Biochemist: The target is a Roadblock/LC7 domain-containing protein from Cyanobacteriota: MTINTAKLESILQNFVTGTSEVQGAALVSPDGLPLASSLPSEMDEERVSAMSAAMLSLGERIGSELSRGFLDRIYVEGEQGYGILTNCGEYAVLLVLASKAAKQGVLLLEIKRVIPELKSALDPIRKISGAYDESSQVDE

The starting nanobody, numbered sequentially along its chain, is: QLQLVESGGGLVQAGGSMRLSCAASRNIAHMLTGWHRQAPGKQRELVAKIFRGSIDYADSVKGRFTISRDNTKNTVYLQMNSLKVEDTAVYYCAAMHVWRRELYWGQGTQVTVSS

A model of the two together, with the target as the first chain:
């Protein structure tokens, strides 16, 4: 079973180029593994992924410790634009970088539209977690 | 390297309760963790698992068993209520790095339910 990185990157490329004011996107595992990205060339994918995981960790802590529930989304608003981290199922998170001119309602809608495509392309990882369920496995 | 150590097993009367603990040697917050069991002469089967906001149970234990995790202690728990003789098995803690495909098992703890 193989994760199709090219498909994930194609989805992100189309999202970035097809969505007004989006400047980059990265799909990251919860522990900071870069899964796919469409980022400006000057940005380091590994560093972006590590920062995304750190944000997720703190956000999940706030959700649980302050009884806000399971994390949906984190917004970072800076002088030059937004960084928006959105859960993409159990196995990944999506970071979107957008310019200050982005209309937040439109951006949120477009993020919600791309999440199902990414989740579908991540389907093979769900089968790996299903292997956890199987009792016939012998540890390595 | 991740080490998992189960505790809390033993002998219990049918209808009773027991709590299993699984202590991990490292942070398990981003791992799929849970419990499997193997009764004599049977294949090992999933009992319960927890991963981020998701919890799943085997049908045979729903409503009787509760899995939980304390990430500050790197510990996974299995609260077992209304125990039946059929729950007699060796219970194993297991943890998996899903993306890295790394699966770790504990040594197991015996649970024996007497009628």
């Amino acid at each position: 079973m193989t994760i199709n990185t090219a498909k994930l990157e194609s989805i992100l490329q189309n999202f970035v180029t097809g969505t007004s004011e989006v400047q980059g996107a990265a799909l990251v595992s919860p522990d900071g593994l870069p899964l796919a990205s469409s980022l400006p060339s000057e940005m380091d994918e590994e560093r972006v992924s590590a920062m995304s995981a750190a944000m997720l960790s703190l956000g999940e802590r706030i959700g649980s410790e302050l009884s806000r529930g399971f994390l949906d989304r984190i917004y970072v608003e800076g002088e030059q634009g937004y960084g928006i981290l959105t859960n993409c199922g159990e196995y990944a998170v999506l970071l979107v970088l957008a310019s200050k001119a982005a209309k937040q309602g439109v951006l949120l809608l477009e993020i919600k539209r791309v999440i199902p495509e990414l989740k579908s392309a991540l389907d093979p990882i769900r089968k790996i977690s299903g292997a956890y369920d199987e009792s016939s496995q012998v540890d390595e | 390297q991740l080490q998992l150590v189960e505790s809390g097993g033993g002998l219990v009367q049918a209808g009773g309760s027991m709590r299993l603990s699984c202590a991990a040697s490292r942070n398990i917050a981003h791992m799929l963790t849970g419990w499997h069991r193997q009764a004599p002469g049977k294949q090992r089967e999933l009992v319960a698992k927890i991963f981020r906001g998701s919890i799943d149970y085997a049908d045979s234990v729903k409503g009787r068993f509760t899995i939980s995790r304390d990430n500050t202690k790197n510990t996974v728990y299995l609260q077992m209520n209304s125990l039946k003789v059929e729950d007699t098995a060796v219970y194993y803690c297991a943890a998996m790095h899903v993306w890295r495909r790394e699966l770790y098992w504990g040594q197991g703890t015996q649970v024996t339910v007497s009628s």

Structural biologist: Every structure and outcome here is a computed prediction, with nothing measured.

Biochemist: What's the verdict on K49Y in the binder's CDR2?

Structural biologist: Unfavourable, with weaker predicted binding. Lys49 lies against the target's Tyr132 and forms a salt bridge with its Asp133. Tyrosine cannot supply that charge, which may explain the loss, though the variant has no reliable placement.

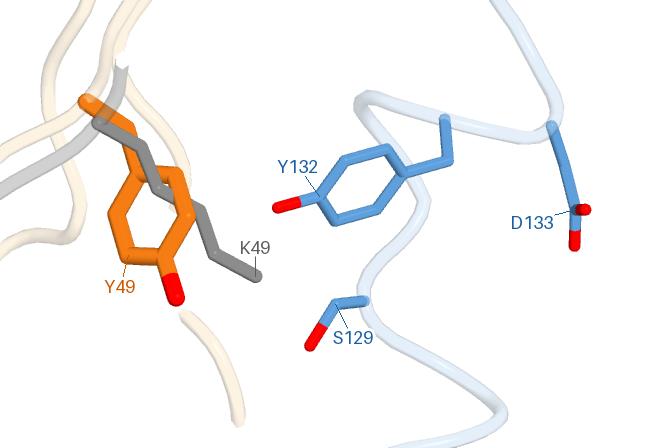
K49Y is shown with the old side chain gray, the new one orange, and target Ser129, Tyr132 and Asp133 blue. Only one of the repeated predictions is pictured each time, with dashes for its possible hydrogen bonds; the text follows the consensus of the predictions, so the two can differ.

Biochemist: Does the binder attach better after M96W in CDR3?

Structural biologist: No, it's predicted to attach less well. Met96 rests on target Tyr132. A rigid, bulky indole may not fit where flexible methionine does, but the new geometry is uncertain.

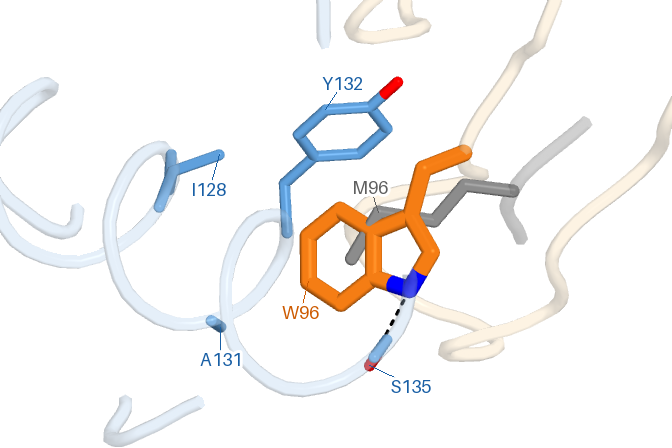
M96W is shown with target Ile128, Ala131 and Tyr132.

Biochemist: In what direction, if any, does W99F move binding?

Structural biologist: Downward, in the prediction. Trp99 of CDR3 sits in a largely hydrophobic pocket that includes target Ile3, Leu35, Tyr91 and Leu122, and hydrogen-bonds to the Tyr91 backbone. Phenylalanine is smaller and lacks that donor, a plausible cost, although its pose is unresolved.

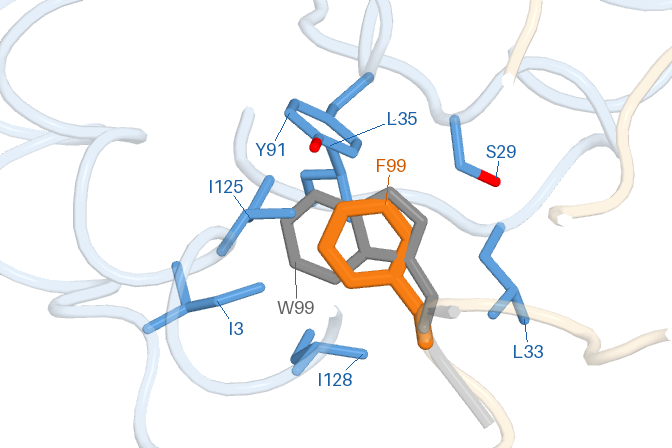
W99F is shown with target Ile3, Leu35 and Tyr91.

Biochemist: What's the verdict on V98Q?

Structural biologist: Unfavourable, with much weaker predicted binding. Val98 of CDR3 touches target Tyr91 and Ile125. A polar amide probably suits that greasy patch poorly, but the variant's contacts can't be assigned with confidence.

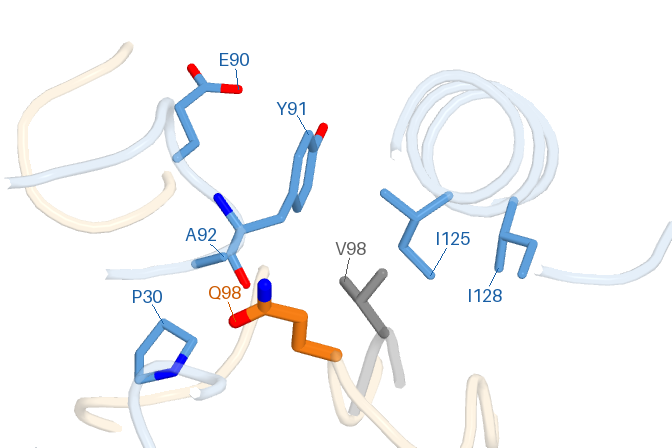
V98Q is laid onto the earlier design's pose, near target Tyr91 and Ile125.

Biochemist: Does the binder attach better after S54K+R101F?

Structural biologist: Yes, it's predicted to attach far better, and this becomes the incumbent. In CDR2, Lys54 keeps serine's contact with target Glu90 but loses the hydrogen bond. In CDR3, Phe101 keeps arginine's contact with target Ile128 and adds Met1, while binder Trp99 also reaches Ile128. An aromatic ring plausibly suits these nonpolar neighbours, though this trial can't divide the credit between the mutations.

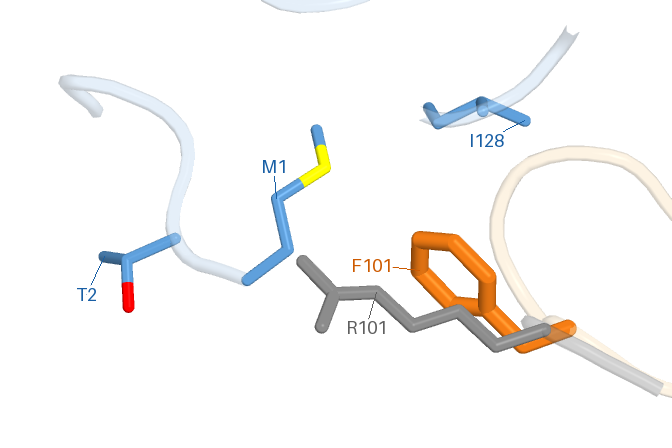
R101F is shown with target Met1 and Ile128.

Biochemist: Which way, if any, does G34A+H97N move binding?

Structural biologist: Sharply downward, as modelled. In CDR1, Ala34 touches target Tyr132 but lacks glycine's backbone hydrogen bond to it, and framework His36 and Leu46 lose interactions with that tyrosine. In CDR3, Asn97 preserves histidine's hydrogen bond to target Asp31. Crowding by the new methyl is plausible, but neither mutation is isolated.

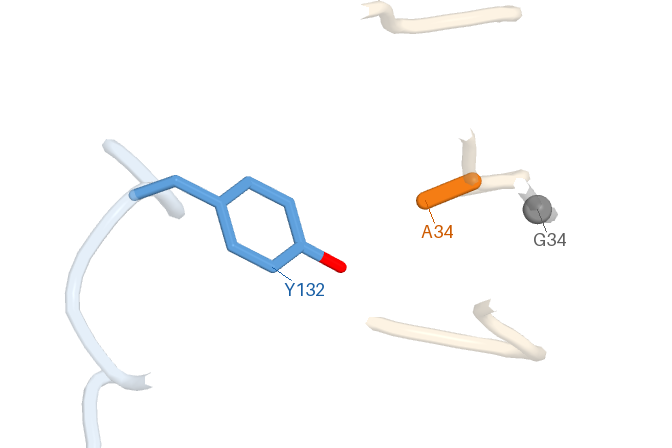
G34A is shown with target Tyr132.

Biochemist: What's the verdict on G53R?

Structural biologist: Favourable: predicted binding improves, and the mutation is kept. Gly53 in CDR2 only grazes target Phe70. Arginine lies against both Phe70 and Glu90 in the target's loops and forms a salt bridge with the latter, so its length and charge probably both help.

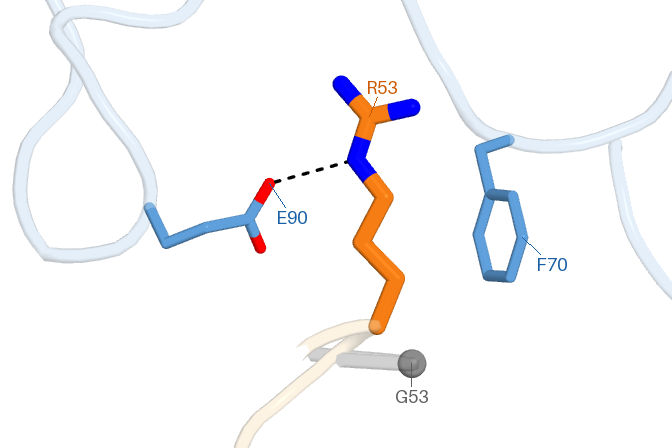
G53R is shown with target Phe70 and Glu90.

Biochemist: Does the binder attach better after G34W+H97K?

Structural biologist: No, it's predicted to attach far less well. Trp34 touches target Tyr132 without glycine's backbone hydrogen bond, and Lys97 touches target Asp31 without histidine's hydrogen bond. Binder Lys49 also loses its salt bridge. Either mutation could be responsible.

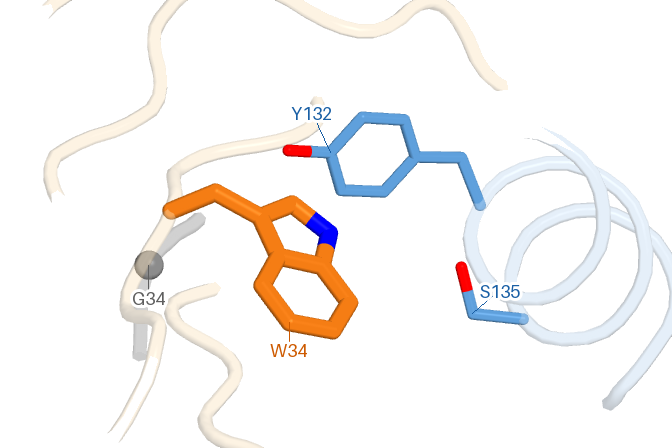
G34W is shown with target Tyr132 and Ser135.

Biochemist: In what direction, if any, does K54G+W99L move binding?

Structural biologist: Steeply downward, by prediction, with no dependable pose. Glycine removes the side chain that meets target Tyr91 in the incumbent, while leucine offers the pocket neither tryptophan's broad ring nor its hydrogen bond. Both losses may matter.

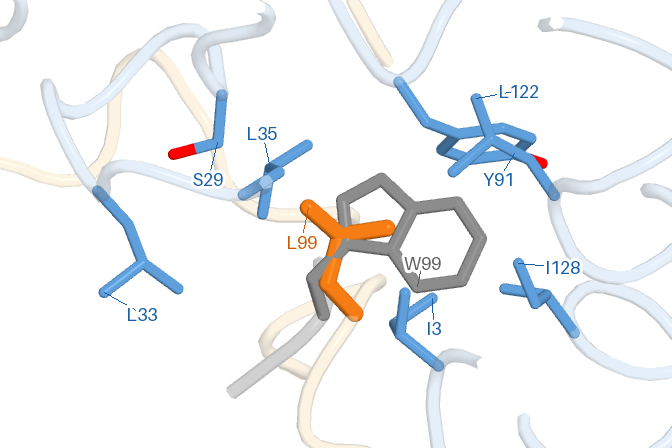
W99L is shown with target Ile3, Leu35, Tyr91 and Leu122.

Biochemist: What's the verdict on F101R?

Structural biologist: Unfavourable, with much weaker computed binding. Phe101 nestles against target Met1, Ile128 and Ala131, whereas the restored arginine only brushes Met1 and Ala131. This reversal isolates position 101 and suggests that nonpolar packing there matters in its own right.

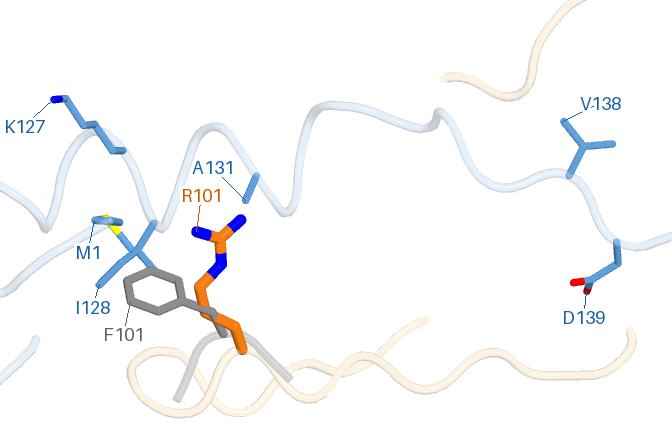
F101R is shown with target Met1, Ile128 and Ala131.

Biochemist: Does the binder attach better after H30Y?

Structural biologist: Yes, it's predicted to attach better, giving a new incumbent. His30 in CDR1 contacts target Pro30, Asp31 and Ser57. Tyrosine keeps those neighbours, adds target Leu56 and Glu60, and trades a hydrogen bond to the Pro30 backbone for one to Glu60. Its longer reach seems to engage that helix more fully.

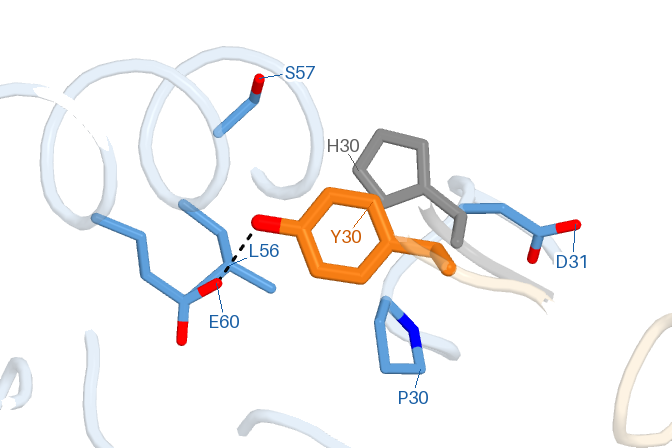
H30Y is shown with target Pro30, Leu56, Ser57 and Glu60.

Biochemist: Which way, if any, does W99F move binding in this incumbent?

Structural biologist: Far downward, in the prediction. Phenylalanine touches the same pocket residues as tryptophan but loses the hydrogen bond to the target's Tyr91 backbone, and some CDR2 contacts slip too. Hydrophobic contact alone appears insufficient here.

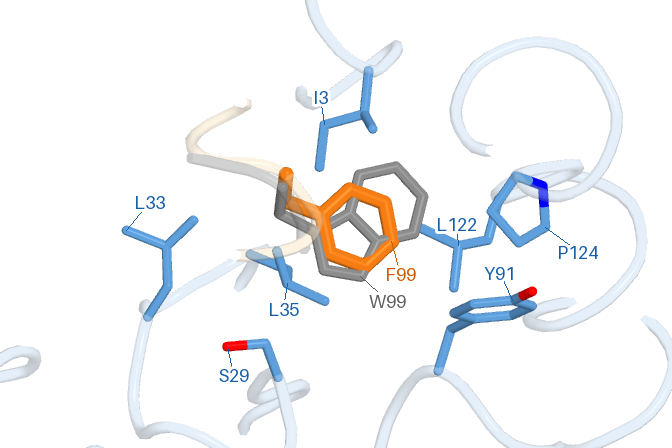
W99F is shown with target Leu35, Tyr91, Leu122 and Pro124.

Biochemist: What's the verdict on T33I in CDR1?

Structural biologist: Unfavourable, with weaker predicted binding. Threonine and isoleucine both scarcely reach target Tyr132. Binder Arg52 loses contact with target Leu56, but the local contacts don't explain the result.

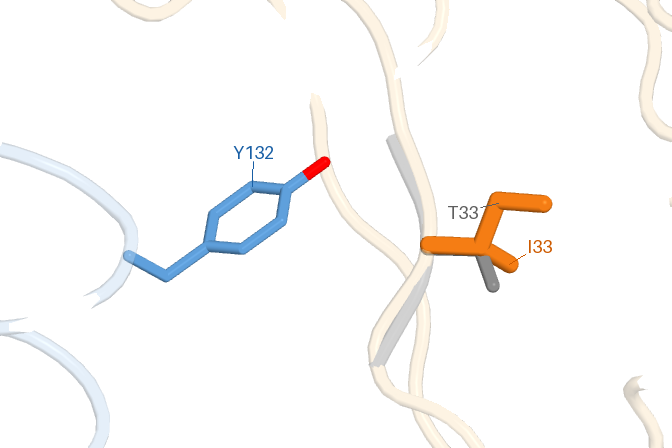
T33I is shown with target Tyr132.

Biochemist: Does the binder attach better after R100Y?

Structural biologist: No, it's expected to attach far less well. Arg100 in CDR3 leans on target Leu33 and forms a salt bridge with Asp31 in the same loop. Tyrosine retains only the Leu33 contact, pointing to the lost ion pair as a likely cause.

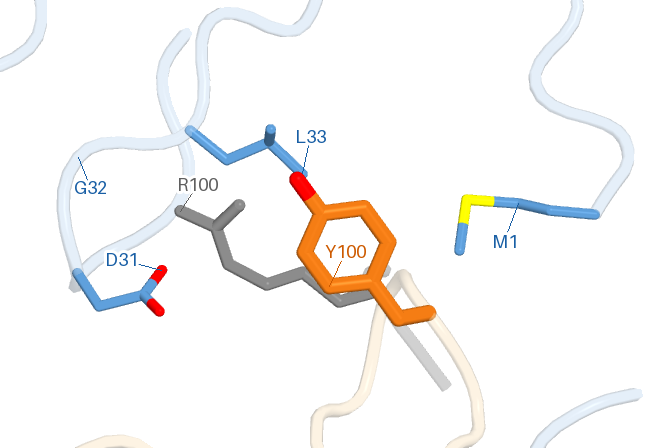
R100Y is shown with target Asp31 and Leu33.

Biochemist: In what direction, if any, does M96E+W99K move binding?

Structural biologist: Strongly downward, as computed. Met96 lies against target Ile128, Ala131 and Tyr132, and Trp99 fills its pocket. Burying charges at these largely nonpolar sites is probably costly, though the variant can't be placed reliably and the mutations aren't separated.

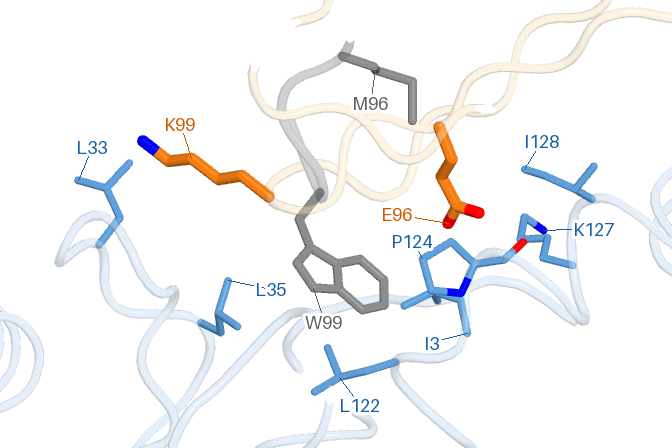
M96E+W99K is shown with target Ile3, Leu35, Leu122 and Ile128.

Biochemist: What's the verdict on K49I+W99Y?

Structural biologist: Unfavourable, with much weaker predicted binding. Ile49 still touches target Tyr132 but loses lysine's hydrogen bond to Ser129 and salt bridge with Asp133. Tyr99 keeps the hydrogen bond to the target's Tyr91 backbone, yet no longer reaches its Leu122 or Ile128. Lost charge, a less well filled pocket, or both could account for it.

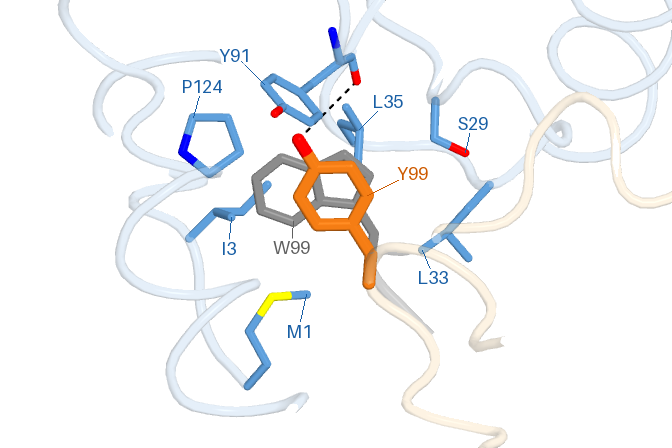
W99Y is shown with target Ile3, Leu35, Tyr91 and Pro124.

Biochemist: Does the binder attach better after F101Y?

Structural biologist: No, it's predicted to attach less well. The ring still meets target Ile128 and Ala131, exchanging Lys127 for Met1. The hydroxyl may be unwelcome on this nonpolar patch, but such similar contacts offer no clear explanation.

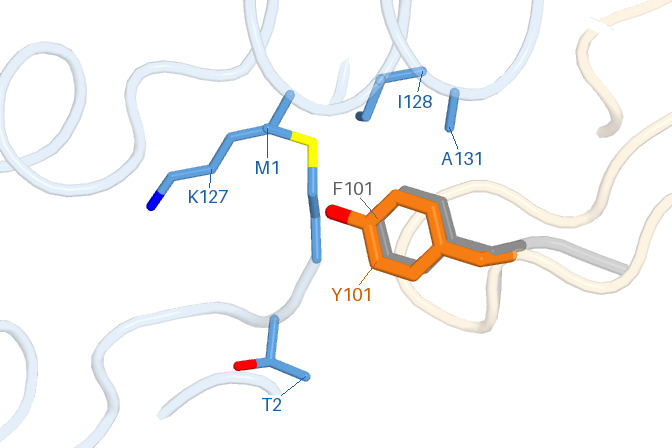
F101Y is shown with target Met1, Lys127, Ile128 and Ala131.

Biochemist: Which way, if any, does R100K move binding?

Structural biologist: Downward, as modelled. Lysine stays against target Leu33 but, despite its positive charge, misses the salt bridge with Asp31. Arginine's longer reach and forked guanidinium group probably make that pairing easier.

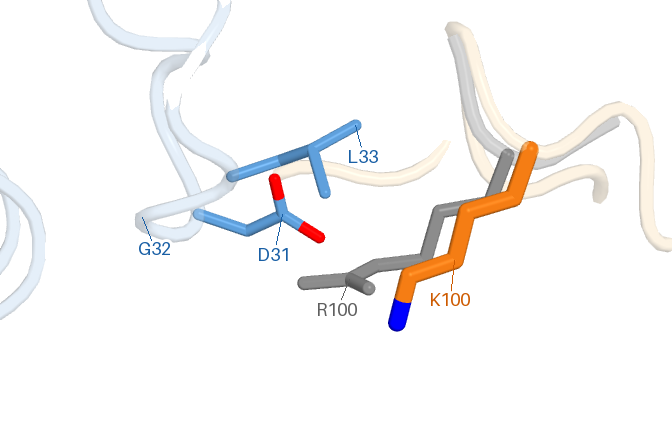
R100K is shown with target Asp31, Gly32 and Leu33.

Biochemist: Which design ranks highest overall?

Structural biologist: The one carrying H30Y+G53R+S54K+R101F, predicted to bind far better than the start, with a confidently modelled interface. Its sequence is: QLQLVESGGGLVQAGGSMRLSCAASRNIAYMLTGWHRQAPGKQRELVAKIFRRKIDYADSVKGRFTISRDNTKNTVYLQMNSLKVEDTAVYYCAAMHVWRFELYWGQGTQVTVSS

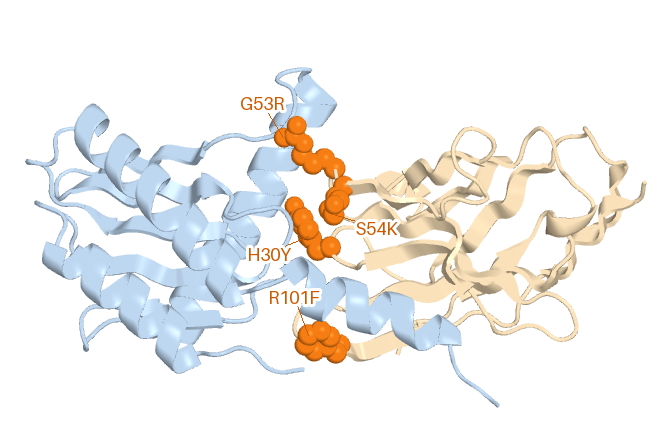
The whole final complex shows the target in pale blue and the binder in pale orange, with side chains that differ from the start as orange spheres.

Biochemist: What does this target want from a binder?

Structural biologist: The predictions favour a hydrophobic CDR3 built around Trp99, which both fills the pocket and hydrogen-bonds to the target's Tyr91 backbone. Around it, they prefer nonpolar Met96, Val98 and Phe101 against the target helix bearing Ile128, and arginine specifically at position 100 to reach target Asp31.

In CDR1, they favour Tyr30 reaching target Leu56 and Glu60. In CDR2, they favour positive side chains facing acidic ones: binder Lys49 at target Asp133, binder Arg53 beside target Glu90, though that salt bridge is absent from the final model, and binder Arg52, never varied, at target Glu60. Lys54 is carried along, but its own contribution is unknown.

The predictions argue against shrinking Trp99, adding polarity to the hydrophobic contacts, or removing the charges at binder positions 49 and 100. They also suggest leaving room for target Tyr132, by avoiding a bulky ring at binder position 96 and keeping Gly34, although that glycine is only ever changed alongside another mutation.